# Side-chain changes in a minibinder against a PadR domain protein

The target was the transcription regulator PadR N-terminal domain-containing protein from Eubacteriales.

Target sequence: MANRDNFKKGSVEMLLLHLLQIEDLYGYQLSQLIHKHSNGILKIPEGSMYPTLYRLLDKGYITDYKKQVGRRLTRVYYHLEPQGQEYLSELLEDYTKVTEGIQLLLSYRGDDGGTQK

Starting binder sequence: DALEDAFDDLVEAFEEEFERRVRREGLSEREAYLLRRRYQNILDRIGDRIDAAEGNPEARRKILRIIRRAKATIDLSAAEAELDADPGDDDLQ

Here is the predicted structure of the unmutated complex.
Amino acid sequence: MANRDNFKKGSVEMLLLHLLQIEDLYGYQLSQLIHKHSNGILKIPEGSMYPTLYRLLDKGYITDYKKQVGRRLTRVYYHLEPQGQEYLSELLEDYTKVTEGIQLLLSYRGDDGGTQK
Amino acid sequence: DALEDAFDDLVEAFEEEFERRVRREGLSEREAYLLRRRYQNILDRIGDRIDAAEGNPEARRKILRIIRRAKATIDLSAAEAELDADPGDDDLQ
């Protein structure tokens, strides 16, 4: 558990944008879905999630809007913009390449076939 | 109904407290945004728990007690602690 946070660094944008690609969601819903659909492995703290959402809003990758939910309250939903979709595609490609490179290195056993004659 | 009315009152009370804190503490735009999101996240969590407790009078009574205490103290940390201590069947069904 202690080292999982290091592996999550830089992935928060990708995870949030992936969910927003599926549908518009509000903040608590985003955190709940990440935890549930990662089988409890990923837990994104509020102190990381909302600053990330703020930056994505500032860059125009997402927008937000208010929606009244019955009598109770007005929720703030986030919506993925086309620029954000393009950015997500780049993040996913980069993540896949890095992950593949890591797996290649982890399978290296130190055998370069060095037989001298 | 009494639970819905109490929740509506809580939302109003927290909005008033948010505005007071922004002015009292001189929060920047970024600080105010992050504080509002923390308040909103807790209220969204309570709202989802109310929906999940449809048809369950015992669960609804527990939620009503949480709402009343939070409103009486205007204390999001206390509300958050009570929600954490009694996770119930939170919104991820």

All structures and effects described here came from computation, not from experiment.

## Helix 1 and the target's loop

With F7->W introduced into helix 1, the binder's predicted affinity fell sharply from that of the starting design, which served as the reference. F7 had rested against target loop residues R72 and L73, whereas the mutant could not be placed on the target with confidence. The larger indole ring may have been too bulky for this spot.

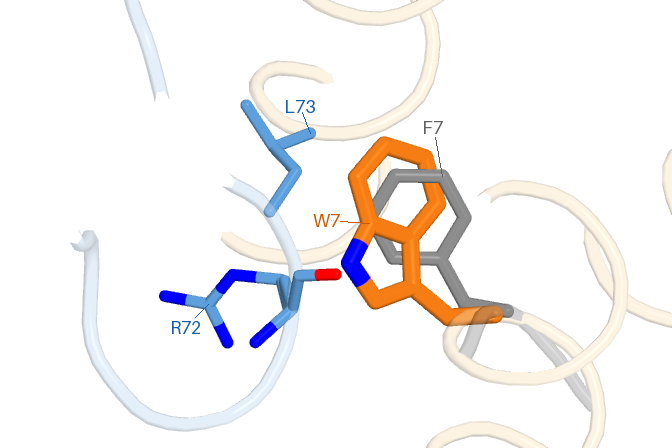
F7->W, overlaid on the reference pose, with the old side chain in gray, the new one in orange and target residues R72 and L73 in blue. These views use one predicted model apiece and draw its polar contacts as dashes; the text goes by what most predictions agree on, which may be fewer bonds.

## Helix 2 and the tail, around target Y26 and Y28

The change D44->Y, in helix 2, seemed to hurt predicted binding. The aspartate had lain against target Y26 and R75 and formed a salt bridge with the arginine. No reliable pose emerged for the tyrosine mutant, so lost charge and added bulk were both plausible causes.

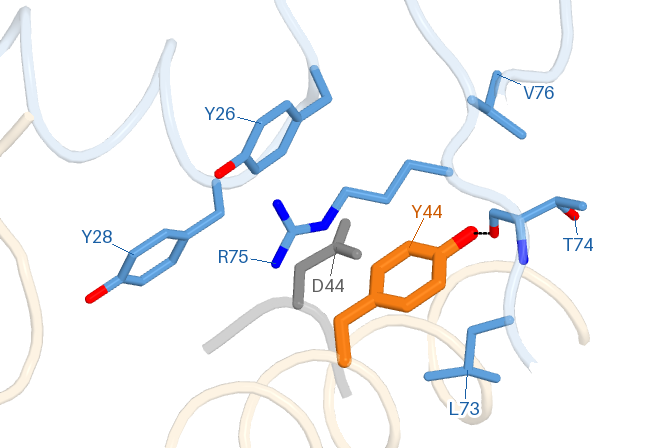
D44->Y among target residues Y26, Y28 and L73 to V76.

The modeled complex suggested that D48->Y, one helical turn along, left binding about level with the reference. The binder gave up a hydrogen bond to target Y26 and a salt bridge to target R75, while the new ring settled against target Y28. Aromatic packing may have offset the polar losses, but the change was not kept.

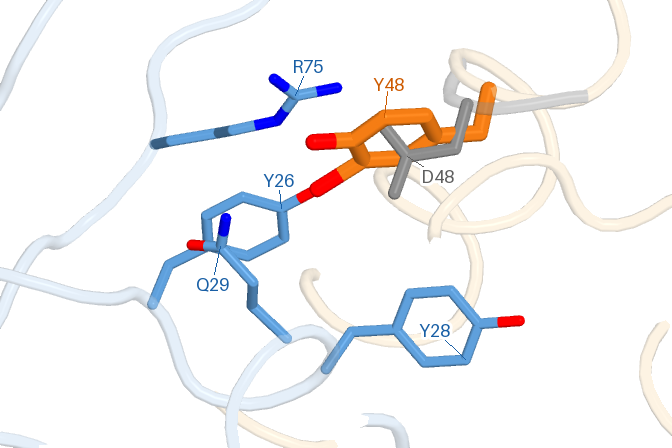
D48->Y with target residues Y26, Y28, Q29 and R75.

With D91->F in the binder's C-terminal tail, computed affinity held steady. A hydrogen bond to target Y28 gave way to packing against target Q32, and elsewhere binder R38 gained a salt bridge with target E46. The tail apparently could trade contacts at little cost, and the reference stayed as it was.

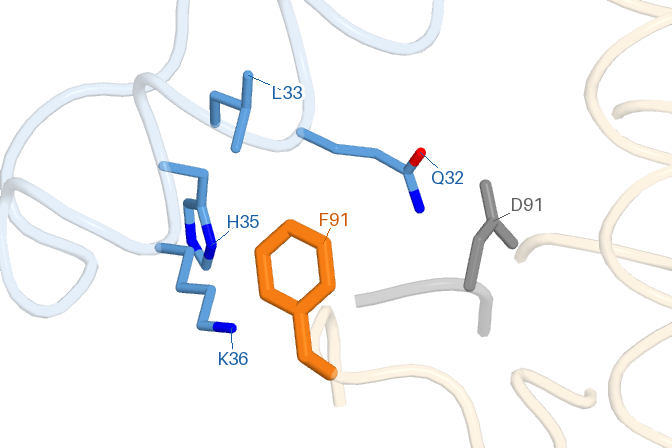
D91->F near target Q32, L33, H35 and K36, with the reference binder overlaid on the mutant's pose.

Back in helix 2, R45->I seemed not to matter for predicted binding and was not adopted. Arginine and isoleucine both leaned on target Y28, which suggested that the ring needed only a hydrocarbon surface from this position and gained little from a positive charge.

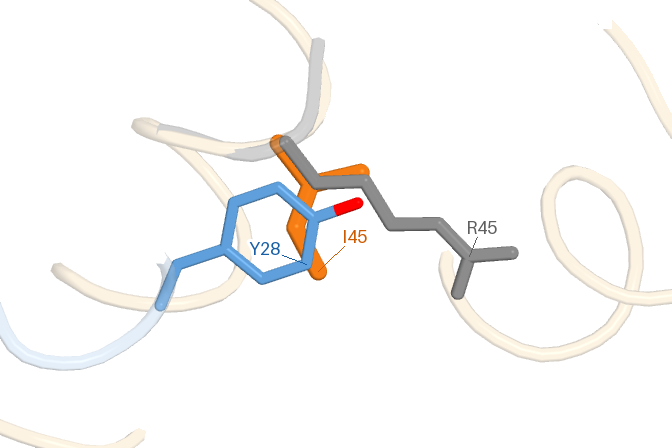
R45->I beside target residue Y28.

## Along the length of helix 2

Modeling suggested that L34->K greatly loosened binding. The leucine had covered Y50 and P51 on a target helix, and the lysine mutant had no dependable placement. A charged amine is costly to remove from water, which probably made it a poor partner for these largely nonpolar rings.

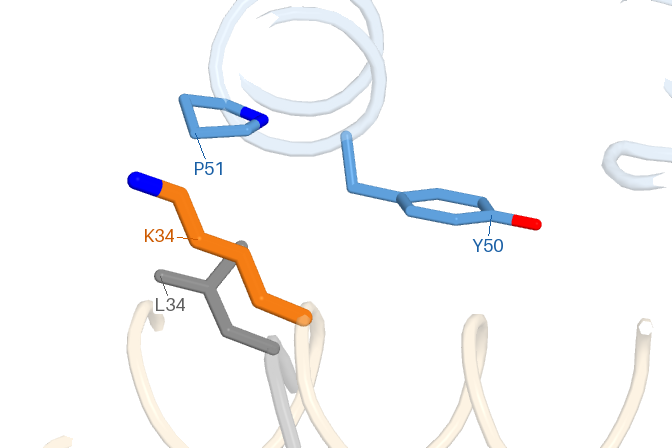
L34->K, overlaid on the reference pose, with target Y50 and P51.

With Q40->D introduced, predicted affinity dropped steeply. The glutamine had made a hydrogen bond to the backbone of target T74, in a strand. Aspartate is shorter, is charged and lacks the amide's hydrogen bond donor, so it may have been unable to keep that link, although the mutant's pose was too uncertain to show this.

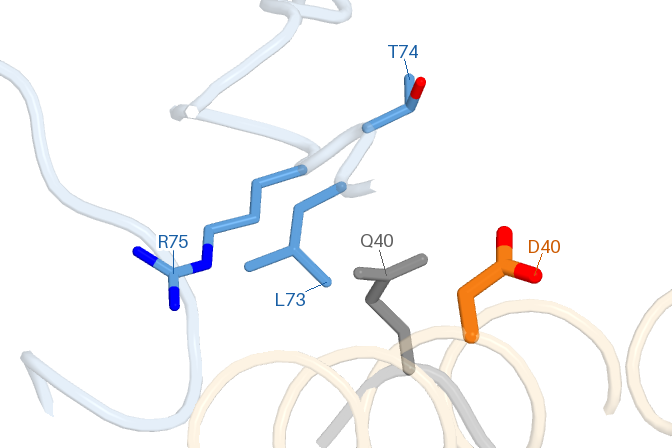
Q40->D alongside target residues L73, T74 and R75.

The change D48->I appeared to harm computed binding, and it yielded no trustworthy complex. Like tyrosine, isoleucine removed the carboxylate that had engaged target Y26 and R75. Since tyrosine had been tolerated, lost charge alone was an incomplete explanation. Perhaps the short, branched isoleucine could not compensate by lying against target Y28.

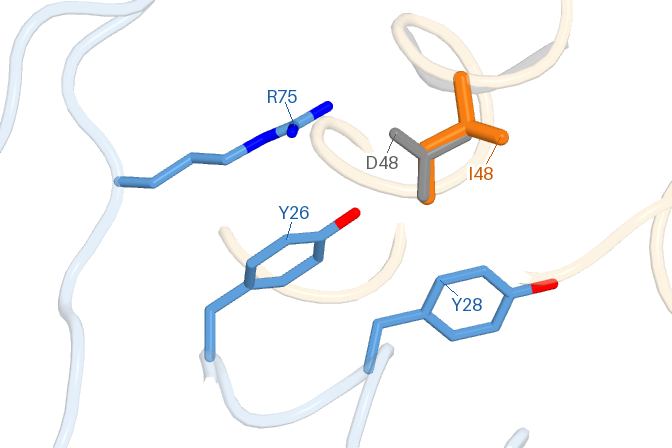
D48->I, overlaid on the reference pose, with target Y26, Y28 and R75.

The prediction for R30->M pointed to looser binding than the reference. The arginine had lain against target Y54, and the methionine mutant could not be positioned reliably. Methionine retains a long chain but lacks the flat, charged guanidinium group, which may have suited the tyrosine ring.

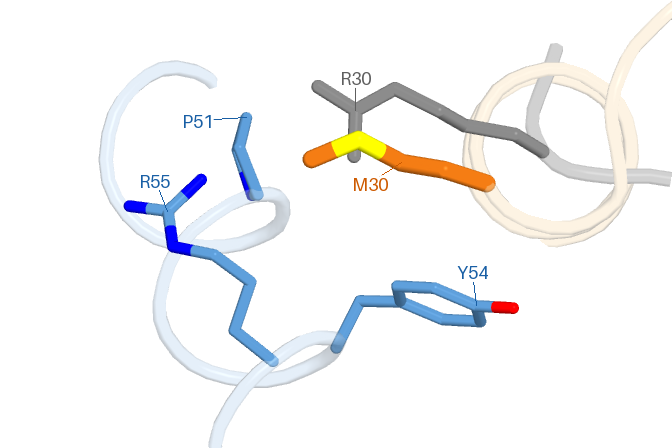
R30->M with target residues P51, Y54 and R55.

## Helices 1 and 2 against target R71 to R75

With F7->L introduced, the binder's predicted affinity rose sharply, and this mutant became the reference. Where phenylalanine had pressed against target R72 and L73, leucine only grazed L73. Elsewhere, binder L43 now met target L73, and binder D48 met target Y28. In exchange, binder R37 and D44 stopped packing against target V76 and R75, respectively, and binder N41 lost its hydrogen bond to the target Y28 backbone.

Taken with the tryptophan result, this suggested that size mattered at binder position 7. A smaller side chain may have let the surrounding interface settle more favorably, even while making less contact itself.

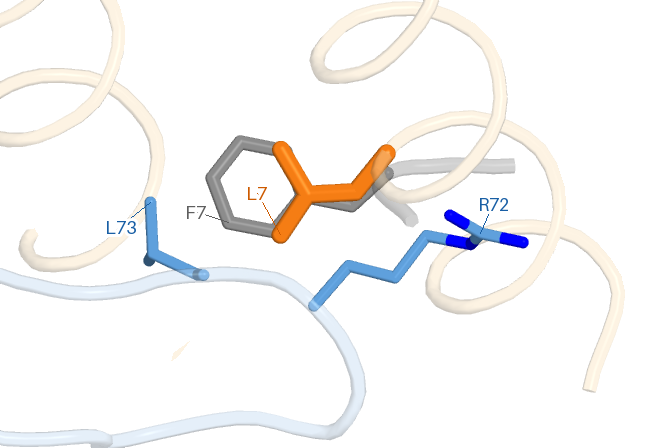
F7->L next to target residues R72 and L73.

Added to the new reference, E4->Q seemed to make no difference to modeled binding and was not retained. The glutamine still lay against target R71, although the backbone hydrogen bond to that residue disappeared. Neither that bond nor the negative charge appeared essential here.

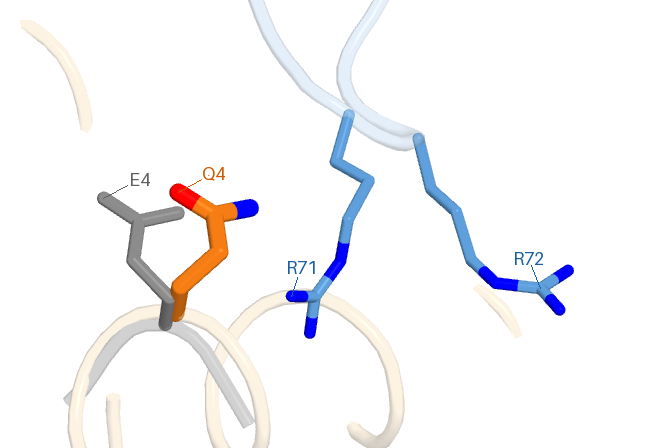
E4->Q with target residues R71 and R72.

The calculations suggested that D44->A loosened binding severely. In the reference, D44 nestled against target Y26 and Y28 and held target R75 through a salt bridge and a backbone hydrogen bond. Alanine removed the charge and much of the side chain, either of which could have mattered, and no convincing pose remained.

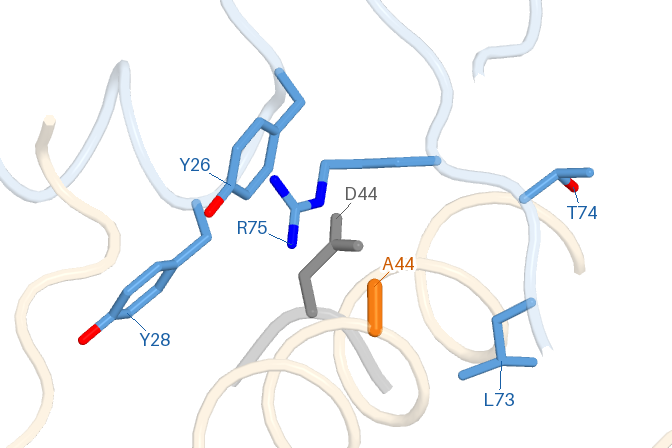
D44->A among target residues Y26, Y28, L73, T74 and R75.

With D44->Q in place, expected affinity also fell a long way, again without a well-defined complex. A neutral, longer polar side chain evidently did not replace aspartate between target Y26, Y28 and R75. Together, the tyrosine, alanine and glutamine mutants implied a preference for a compact carboxylate, although they did not separate charge from shape.

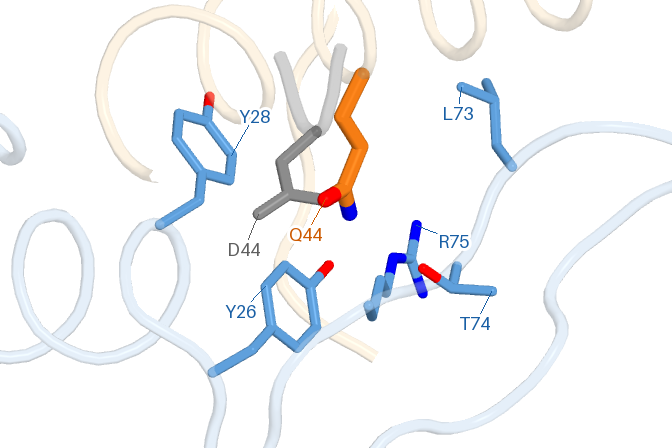
D44->Q with target residues Y26, Y28 and L73 to R75.

In helix 1, D5->Q seemed to have little bearing on predicted binding. The salt bridge with target R71 became a hydrogen bond, and binder E4 lost its backbone hydrogen bond to the same arginine. A neutral polar partner appeared sufficient here, but the reference kept D5.

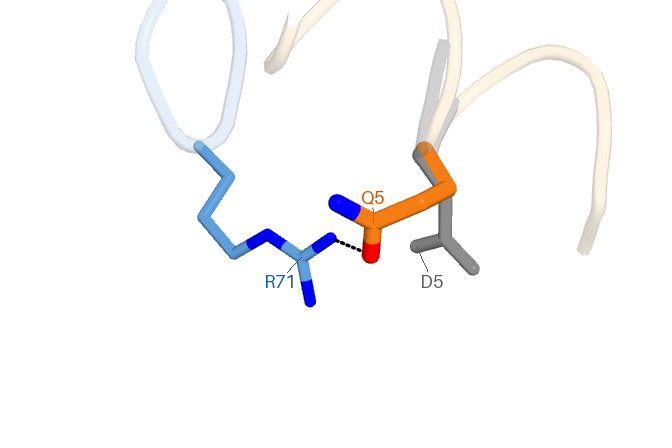
D5->Q beside target residue R71.

The modeled complex indicated that E12->I left binding essentially unchanged. Glutamate had only brushed target R72, while isoleucine made fuller contact with it. Packing against a flexible loop arginine may have been worth little, and the change was not carried forward.

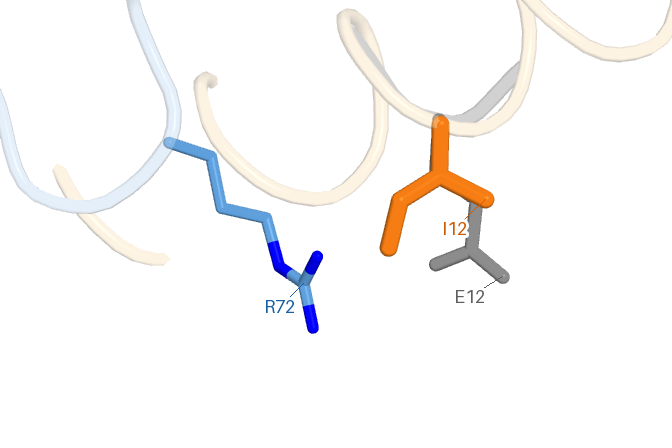
E12->I beside target residue R72.

## Helix 1 away from the contact surface

With F18->A introduced, predicted affinity rose, and the mutant, now F7->L + F18->A, became the reference. Neither phenylalanine nor alanine touched the target consistently. Elsewhere, binder Q40 gained packing against target V76, and binder D51 formed a salt bridge with target R75. Removing the ring may have let the binder's helices shift, but no direct contact at this position explained the gain.

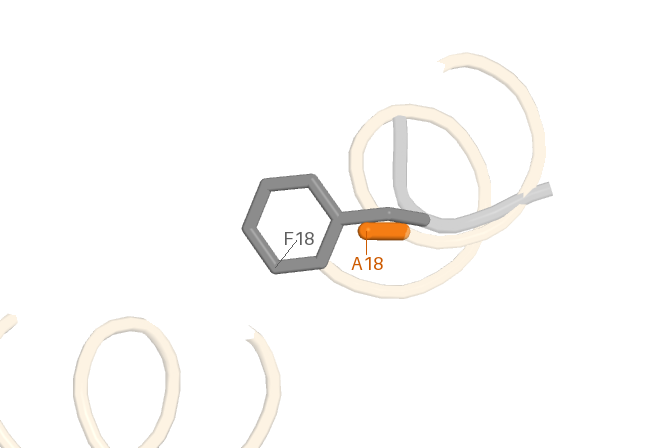
F18->A in the binder, with no target residue close enough to be drawn.

## The patch at target Y50 and P51, and the binder's tail

The change L34->W seemed to weaken modeled binding and was set aside. Tryptophan covered target Y50 and P51 as leucine had. Binder E12 also gained a salt bridge with target R72, and binder D44 picked up a salt bridge and a backbone hydrogen bond with target R75. These contacts did not account for the decline, though the large ring may have fitted the patch less comfortably.

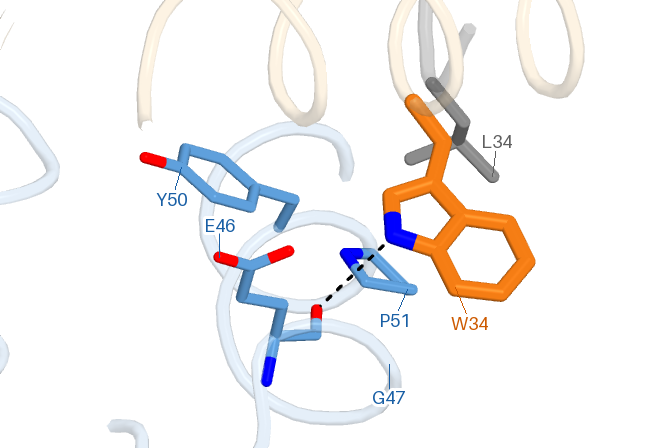
L34->W with target residues E46, G47, Y50 and P51.

The model suggested that Q93->E, at the binder's C terminus, did not alter binding relative to the reference. Neither residue had a lasting contact with the target. A salt bridge appeared between binder E12 and target R72 without evident benefit, and Q93 was retained.

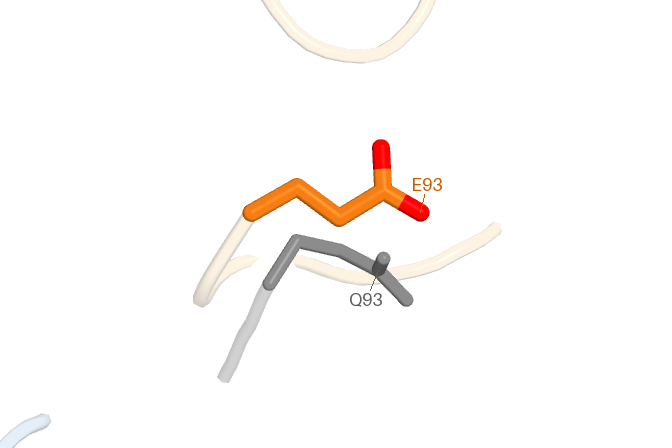
Q93->E in the binder, with no target residue near enough to be shown.

## What the target wants from a binder

The best design overall was F7->L + F18->A, which had a confidently modeled interface and was predicted to bind far better than the starting design.

Final binder sequence: DALEDALDDLVEAFEEEAERRVRREGLSEREAYLLRRRYQNILDRIGDRIDAAEGNPEARRKILRIIRRAKATIDLSAAEAELDADPGDDDLQ

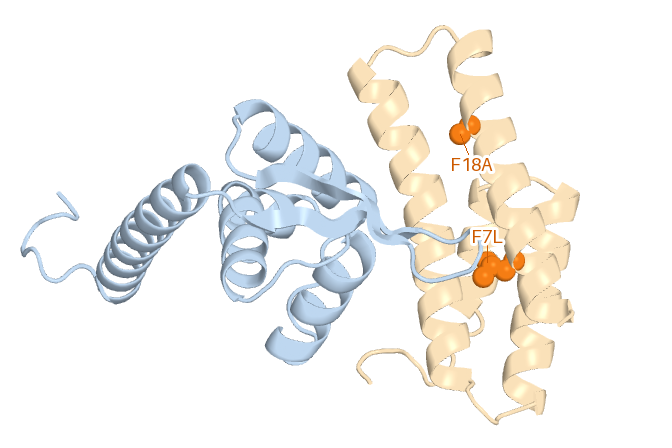
The whole final complex, with the target in pale blue, the binder in pale orange and the side chains of F7->L + F18->A as orange spheres.

The predictions favored an interface carried mainly by binder helix 2. They preferred a medium-sized nonpolar leucine at position 34 against target Y50 and P51, a glutamine at 40 reaching the target T74 backbone, and an arginine at 30 against target Y54. Aspartate was preferred at binder position 44, beside target Y26 and Y28, although its salt bridge with target R75 was absent from the final model. Binder position 48 accepted aspartate or tyrosine. Binder Y33, R37 and N41 added contacts with the target's helices, but were never varied.

In binder helix 1, the predictions favored less bulk: leucine at position 7 near target L73, and alanine at 18, away from the target. Acidic E4, D5 and D8 of the binder paired with target R71, yet E4 or D5 could individually become glutamine at little predicted cost. Binder positions 12, 45, 91 and 93 also tolerated the changes tried.

The choices to avoid in the binder, by these predictions, were tryptophan at 7 or 34, lysine at 34, methionine at 30, aspartate at 40, isoleucine at 48, and tyrosine, alanine or glutamine at 44. Extra contacts alone were a poor guide, since several mutants gained salt bridges without any rise in predicted affinity.